Design review: a helical minibinder for the archaeal UPF0251 protein H5T46_00065

The surface that the binder covers on UPF0251 protein H5T46_00065 is mostly helical. It includes a tryptophan, several lysines and arginines, a few valines, and a polar stretch where a short loop joins two helices. The binder is a 93-residue minibinder that lays its second and third helices across this surface.

Target sequence: MPRRARRRIGCHPKCLMFKPRGIPGRELEHVVLKLQEIEAMRLVDLEGLTQEEAAEKMGVSRKTLWMDLKSGRRKVVDALVNGKAILIEGIDAP

Starting binder sequence: GKKAVRAFMKQAKKEAKAMKKFLLANANDPFLVTLSRLTHLVEISDRLEALFDAADPNDPEEQALLESALDQVAKQQDELVAINRAILKANAQ

Here is the predicted structure of the unmutated complex.
């Protein structure tokens, strides 16, 4: 619920950045993590729920959860391997 | 086709087993374990997605086999996550 007040608090994209040390963020390439990608990874990779349990908690199909995991995991690996900043934003338009 | 999906399922089992051995053999390096597991999970997911994209939507046997492959891969991924988490817990104070 910090996000329940999101319509009243608008600093989301610029307040949520993770980056390599020693290089200004404006000089880095970046990946943008969507909230559903973070939630999927939180439930499965951090908290250890099965993909079936995580999909149930998120109210999505197992295939949708699997796609969110894949996309989020790729972005994290890309950032770690290639020294990119990670920006955390809300759900992007389709 | 169906032949490609079956071949993928067989190979994915082999690769999951090999990754499990790799993670356990490198349990003293949490960064290597976590990065390797994540990279493997992404690579397997990409290959399965390509099979879904190439599939005939009007072939119910192929679609059922793809759903079975998704279930198999998800279970394999869950096992690797559990091993990764156990390794990280064992390395924490």
């Amino acid at each position: 619920m910090p996000r329940r007040a999101r319509r009243r608090i608008g600093c989301h994209p610029k307040c949520l950045m993770f980056k390599p040390r020693g290089i200004p963020g404006r000089e880095l390439e970046h990946v943008v993590l969507k909230l559903q990608e973070i939630e999927a990874m939180r439930l499965v990779d951090l908290e250890g729920l099965t993909q079936e349990e995580a999909a149930e908690k998120m109210g999505v199909s197992r295939k949708t959860l699997w796609m969110d995991l894949k996309s989020g995991r790729r972005k994290v690996v890309d950032a770690l391997v290639n020294g990119k900043a990670i920006l955390i934003e809300g759900i992007d338009a389709p | 086709g169906k032949k490609a999906v079956r071949a993928f399922m067989k190979q994915a089992k082999k690769e999951a087993k090999a990754m499990k051995k790799f993670l356990l053999a490198n349990a003293n390096d949490p960064f290597l374990v976590t990065l390797s597991r994540l990279t493997h999970l992404v690579e397997i997911s990409d290959r399965l997605e390509a099979l879904f994209d190439a599939a005939d939507p009007n072939d119910p046997e192929e679609q059922a086999l793809l759903e079975s492959a998704l279930d198999q891969v998800a279970k394999q991924q869950d096992e690797l996550v559990a091993i990764n988490r156990a390794i990280l817990k064992a390395n924490a104070q």

All structures here are computed, and so is every verdict on whether a change helps, harms or leaves binding alone; nothing is measured. Each design is compared with its parent, the best design up to that point.

The first design makes the change V73W in helix 3, where the binder's valine only grazes target W66. It scores below the parent and is set aside. The model cannot place this binder on the target with confidence, so there are no new contacts to interpret. One possibility is that a second bulky indole has too little room beside W66.

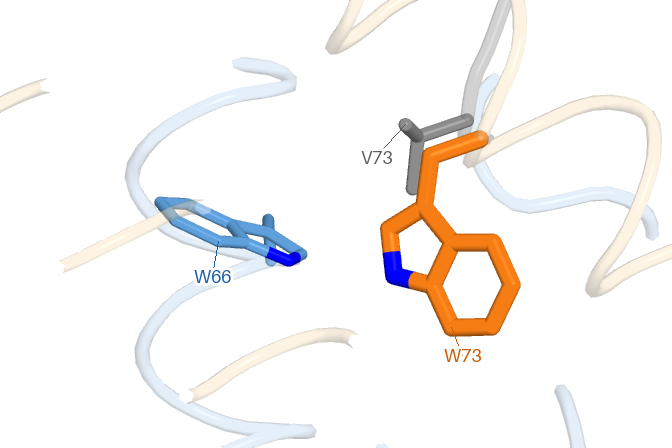
V73W near target W66, with the old side chain in gray, the new one in orange and the target residue in blue. Dashes in these pictures mark polar contacts in a single prediction; only those that persist from model to model count as bonds in the text.

In helix 2, L35M replaces a leucine that rests against target V81. The design is predicted to bind much more weakly, and no reliable bound arrangement emerges. Methionine is also hydrophobic, but it is unbranched and more flexible, so the compact shape of leucine may matter on this valine surface.

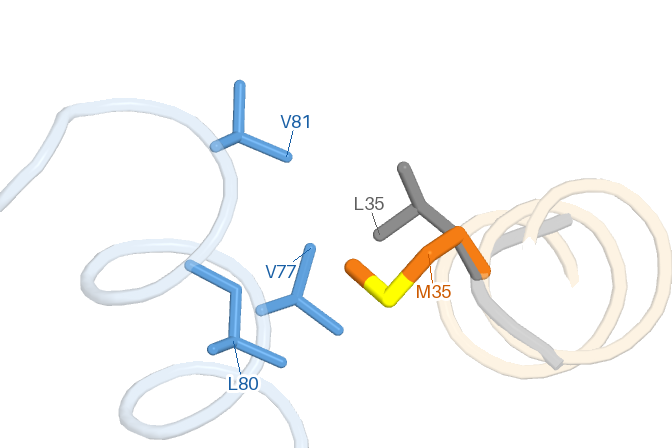
L35M with target V77, L80 and V81.

L48F, also in helix 2, exchanges a leucine lying against target W66 for an aromatic ring. The change is predicted to be advantageous, and this design becomes the parent. F48 keeps the contact with W66, and binder F52, a helical turn away, now meets target K63. The ring may suit the indole or may help this end of the helix settle, although the contacts do not show that an aromatic residue is required.

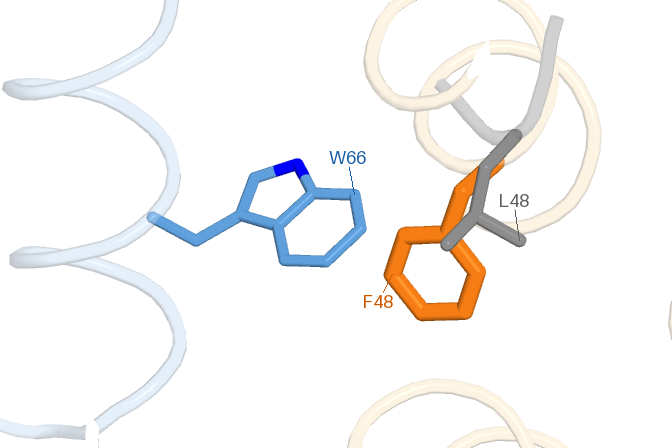
L48F beside target W66.

A74M lengthens a small helix 3 side chain that touches target Q51 and W66. This design is expected to be a much stronger binder and takes over as parent. M74 touches Q51 and W66, extends to target R62, and has a backbone hydrogen bond with Q51. Binder D78 gains a hydrogen bond to Q51 as well, while binder L70 loses its contact with target K63. The likely explanation is that a long, flexible, nonpolar side chain fills space that alanine leaves open, lying along the hydrocarbon portions of the glutamine and arginine.

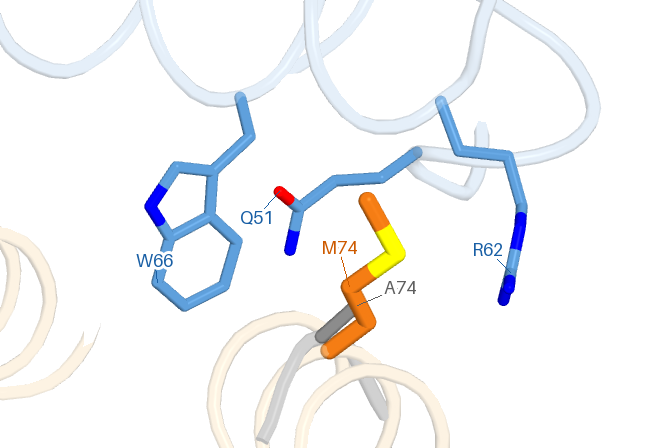
A74M among target Q51, R62 and W66.

Farther along helix 3, N84H alters a residue with no consistent contact with the target. The change is predicted to weaken binding and is not kept. The histidine makes no consistent contact either, so the interface offers no explanation for the loss.

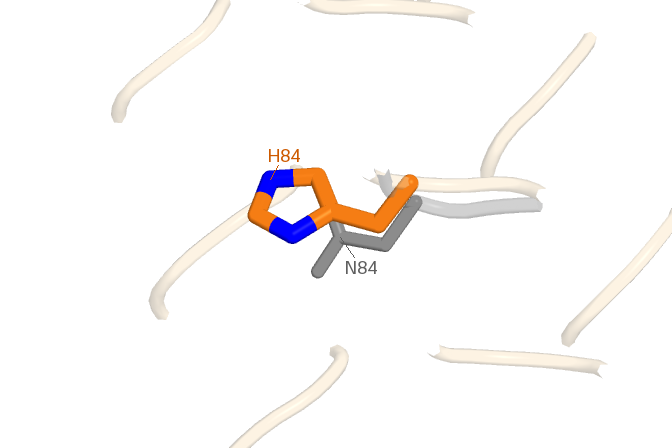
N84H, with no target residue near enough to be drawn.

T39Y puts a large aromatic side chain in helix 2, where the threonine only brushes target V77. The design scores below the parent, which stays in place. Tyrosine remains just as marginal a neighbor of V77, so the added bulk appears to buy no useful contact. Why it does harm is not evident from the contacts.

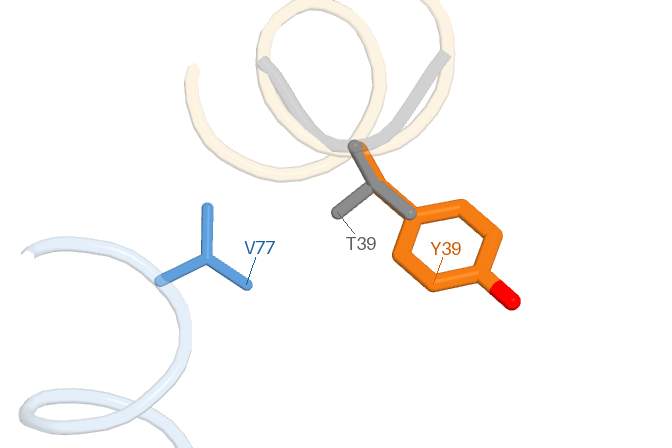
T39Y near target V77.

V42A trims a helix 2 valine that sits against target R73 and R74. This is predicted to be severely damaging, and the position of the binder on the target becomes uncertain. Arginine carries its charge at the end of a hydrocarbon stem, and the valine probably covers these stems in a way that alanine's single methyl group cannot. A highly charged patch can still call for a hydrophobic partner.

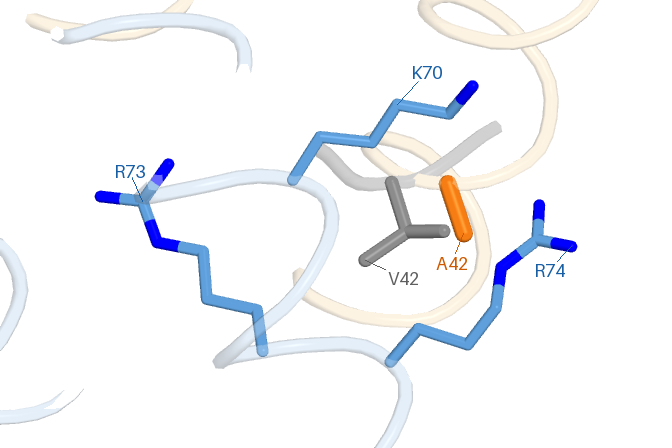
V42A with target K70, R73 and R74.

L70I swaps the helix 3 leucine that contacts target W66 for its isomer. The change is predicted to be tolerated, with no clear gain, and the parent keeps leucine. Isoleucine also lies against W66, which suggests that this position accepts either branching pattern in a hydrophobic side chain of this size.

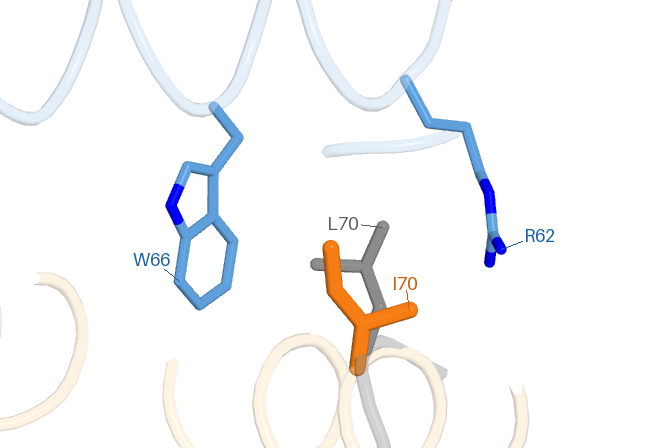
L70I with target R62 and W66.

F48D places a short acidic side chain where the binder's phenylalanine meets target W66. The design is expected to be a far weaker binder and is dropped. D48 still touches W66, but contacts shift across the interface. Binder F52 and Q77 gain contacts with W66, and binder L70 with target K63. At the other end of helix 2, binder L35 loses target V77 and V81, and binder L38 loses V77. A carboxylate is costly to strip of water and a poor partner for the face of an indole, so the binder plausibly shifts and gives up its hold on the valines.

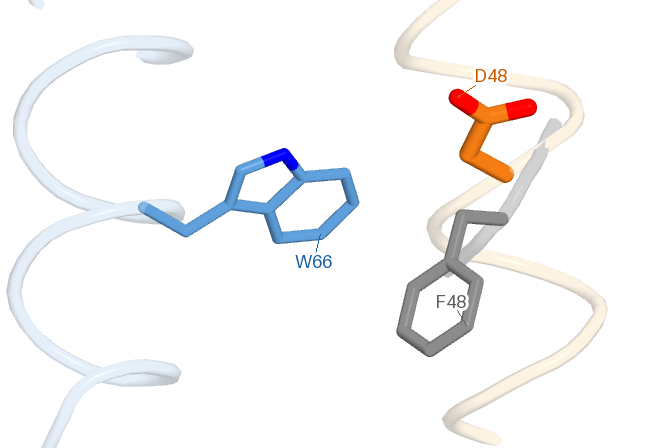
F48D beside target W66.

V73I adds a methyl group to the helix 3 valine, which in the present parent rests against target W66. The design scores about level with the parent and is not adopted. I73 only skims W66. Binder S45 gains a hydrogen bond to W66 and binder E49 a contact with it, while binder M74 and Q77 lose theirs and binder L41 leaves target R73. These exchanges seem to cancel. Together with V73W, the result suggests that position 73 accommodates a small increase in size but not a large one.

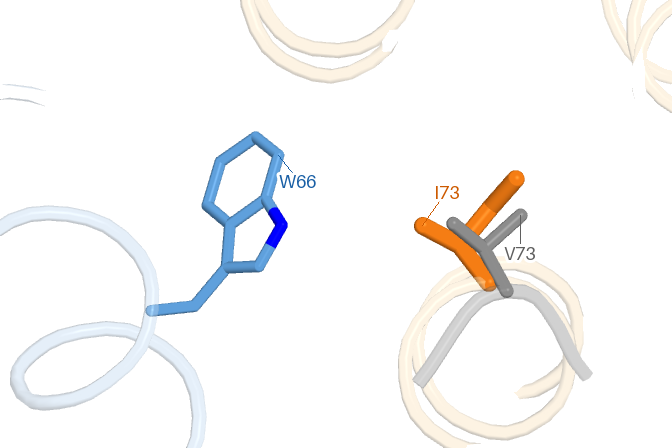
V73I near target W66.

D46E lengthens the helix 2 aspartate that forms salt bridges with target K70 and R74. Predicted binding is essentially unchanged, and aspartate stays. The glutamate lies against both residues but keeps a salt bridge only with R74, and binder V73, M74 and Q77 lose contact with target W66. Retaining a negative charge by this basic patch, with some added side-chain contact, may offset the losses.

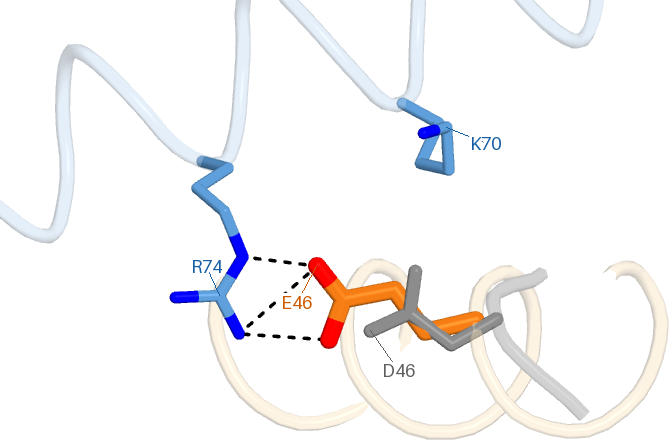
D46E with target K70 and R74.

The next design combines V5L and F48L. Binder V5, in helix 1, has no persistent target contact, while F48 lies against target W66. The pair is predicted to strengthen binding, and both changes pass into the new parent. L5 likewise makes no lasting contact, and the restored L48 still meets W66. Binder S45 gains a hydrogen bond to W66, binder L70 regains target K63, and binder D78 settles against target Q51. Binder V73 and M74 lose W66, and binder L41 loses target R73.

Neither change can take the credit alone, particularly since phenylalanine scores above leucine at position 48 in the earlier background. Any effect of L5 is presumably indirect, through the binder's own fold. The safer reading of position 48 is that both hydrophobic residues serve where aspartate does not.

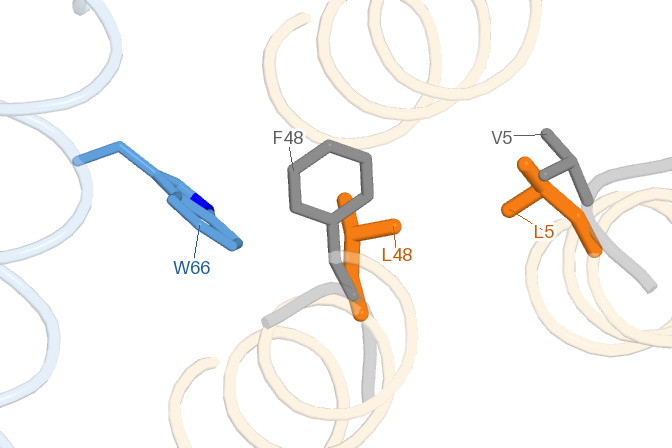
F48L and V5L, with target W66.

D46E is now made in this new parent, where the aspartate again forms salt bridges with target K70 and R74. Once more it is predicted to be tolerated without benefit, and it is not carried forward. As before, E46 touches both residues and pairs its charge only with R74. Agreement between the two backgrounds suggests that either acid suits this position.

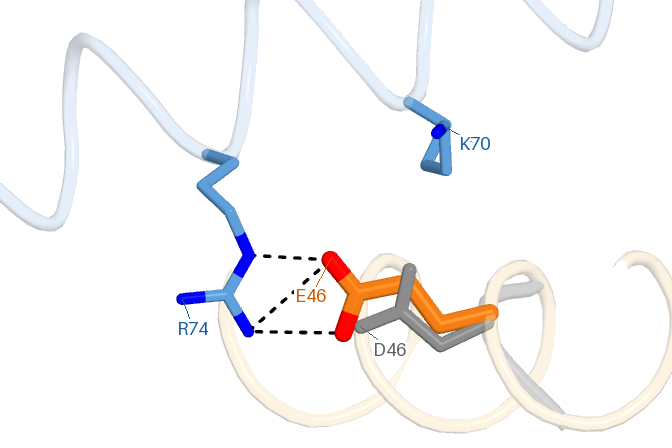
D46E in the parent carrying L5 and L48, with target K70 and R74.

E67W replaces a helix 3 glutamate that forms a salt bridge with target R62. The design scores about the same as the parent, so glutamate is retained. The tryptophan gives up the salt bridge and leans on target K63 instead. The new contact may compensate for the lost one, or this position may simply contribute little.

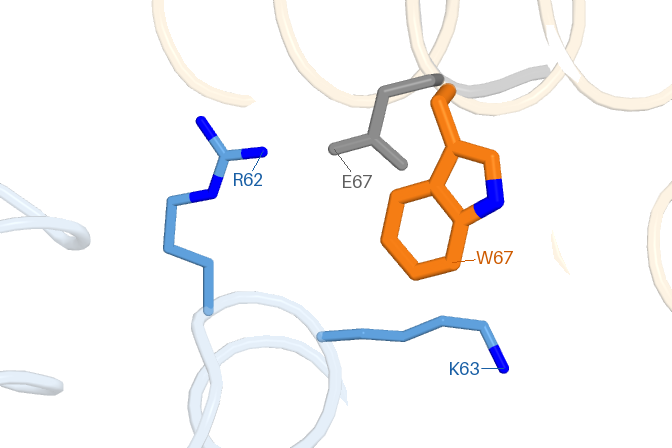
E67W with target R62 and K63.

L38I and M74E are made together. In helix 2, L38 sits against target R73 and V77. In helix 3, M74 touches target Q51 and R62 and has its backbone hydrogen bond with Q51. The design is predicted to bind far more weakly, and the model finds no trustworthy placement for it. Isoleucine branches closer to the backbone and may fit less well, while glutamate introduces a charge where methionine supplies nonpolar contact. Either or both could be responsible, since neither is tested alone.

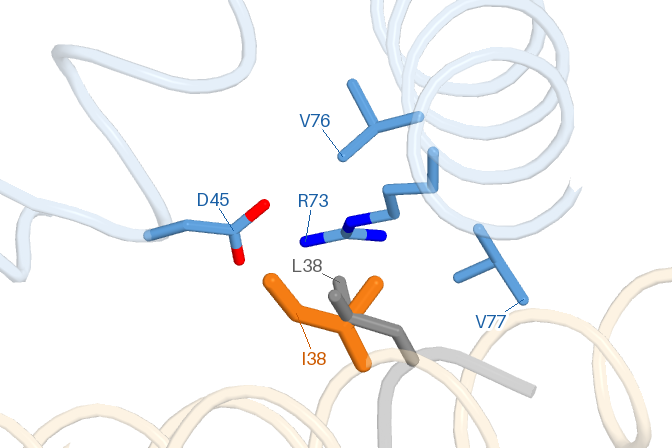
L38I with target D45, R73, V76 and V77.

Q77V replaces a helix 3 glutamine that forms a hydrogen bond with target Q51. The change is predicted to be strongly damaging and is rejected. The modelled complex is too uncertain to show new contacts. Valine is shorter, has no side-chain hydrogen-bonding group and is less favorable in a helix, so losing the polar link to Q51 is a plausible cause, though not the only one.

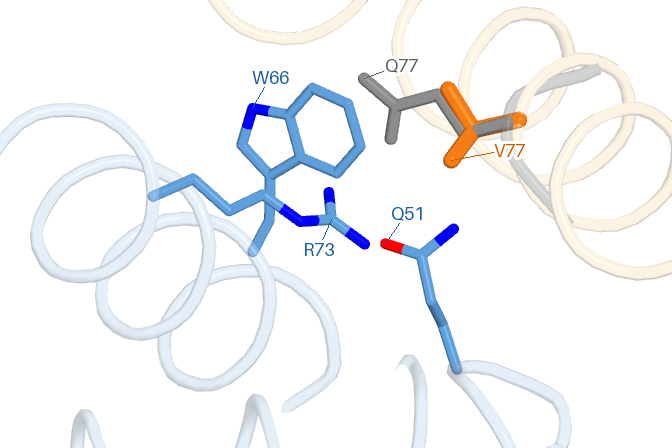
Q77V with target Q51, W66 and R73.

The best design overall is the one produced by V5L with F48L. Because position 48 returns to leucine, it differs from the start only by V5L and A74M. It scores far above the starting design, and its interface is predicted with confidence.

Final binder sequence: GKKALRAFMKQAKKEAKAMKKFLLANANDPFLVTLSRLTHLVEISDRLEALFDAADPNDPEEQALLESALDQVMKQQDELVAINRAILKANAQ

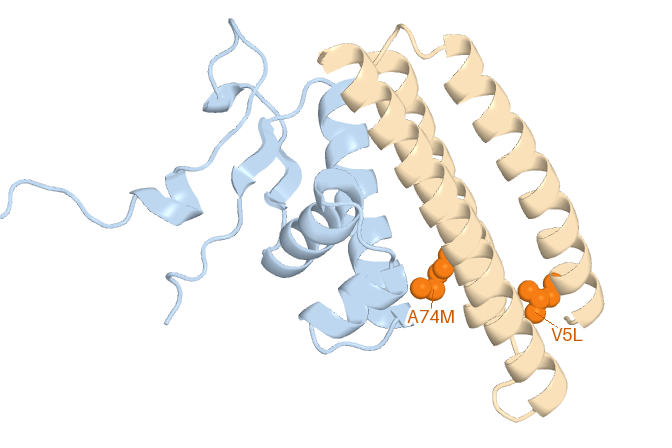
The whole final complex, with the target in pale blue, the binder in pale orange and the side chains that differ from the start as orange spheres.

Against this target, the predictions favor well-fitted hydrophobic side chains along helix 2: leucine at binder position 35 for target V77 and V81, valine at 42 for the stems of target R73 and R74, and leucine or phenylalanine at 48 for target W66. L38 belongs to the same strip, although its own importance is not isolated. On helix 3 they favor methionine at 74 by target Q51 and R62, the largest single predicted gain, and glutamine at 77 to hydrogen bond with Q51. Leucine or isoleucine serves at 70, and valine or isoleucine at 73.

Charged residues complete the modelled interface. Either acid suits binder position 46 opposite target K70 and R74, and the salt bridge from binder E67 appears replaceable. Binder R37, E49 and D71 pair with target D45, K70 and R62 respectively, and binder D78 and R85 hydrogen bond to the target's backbone at Q51 and L46, but none of these positions is varied. The predictions argue against methionine at 35, alanine at 42, aspartate at 48 and valine at 77, and against larger rings at the marginal positions 39, 73 and 84.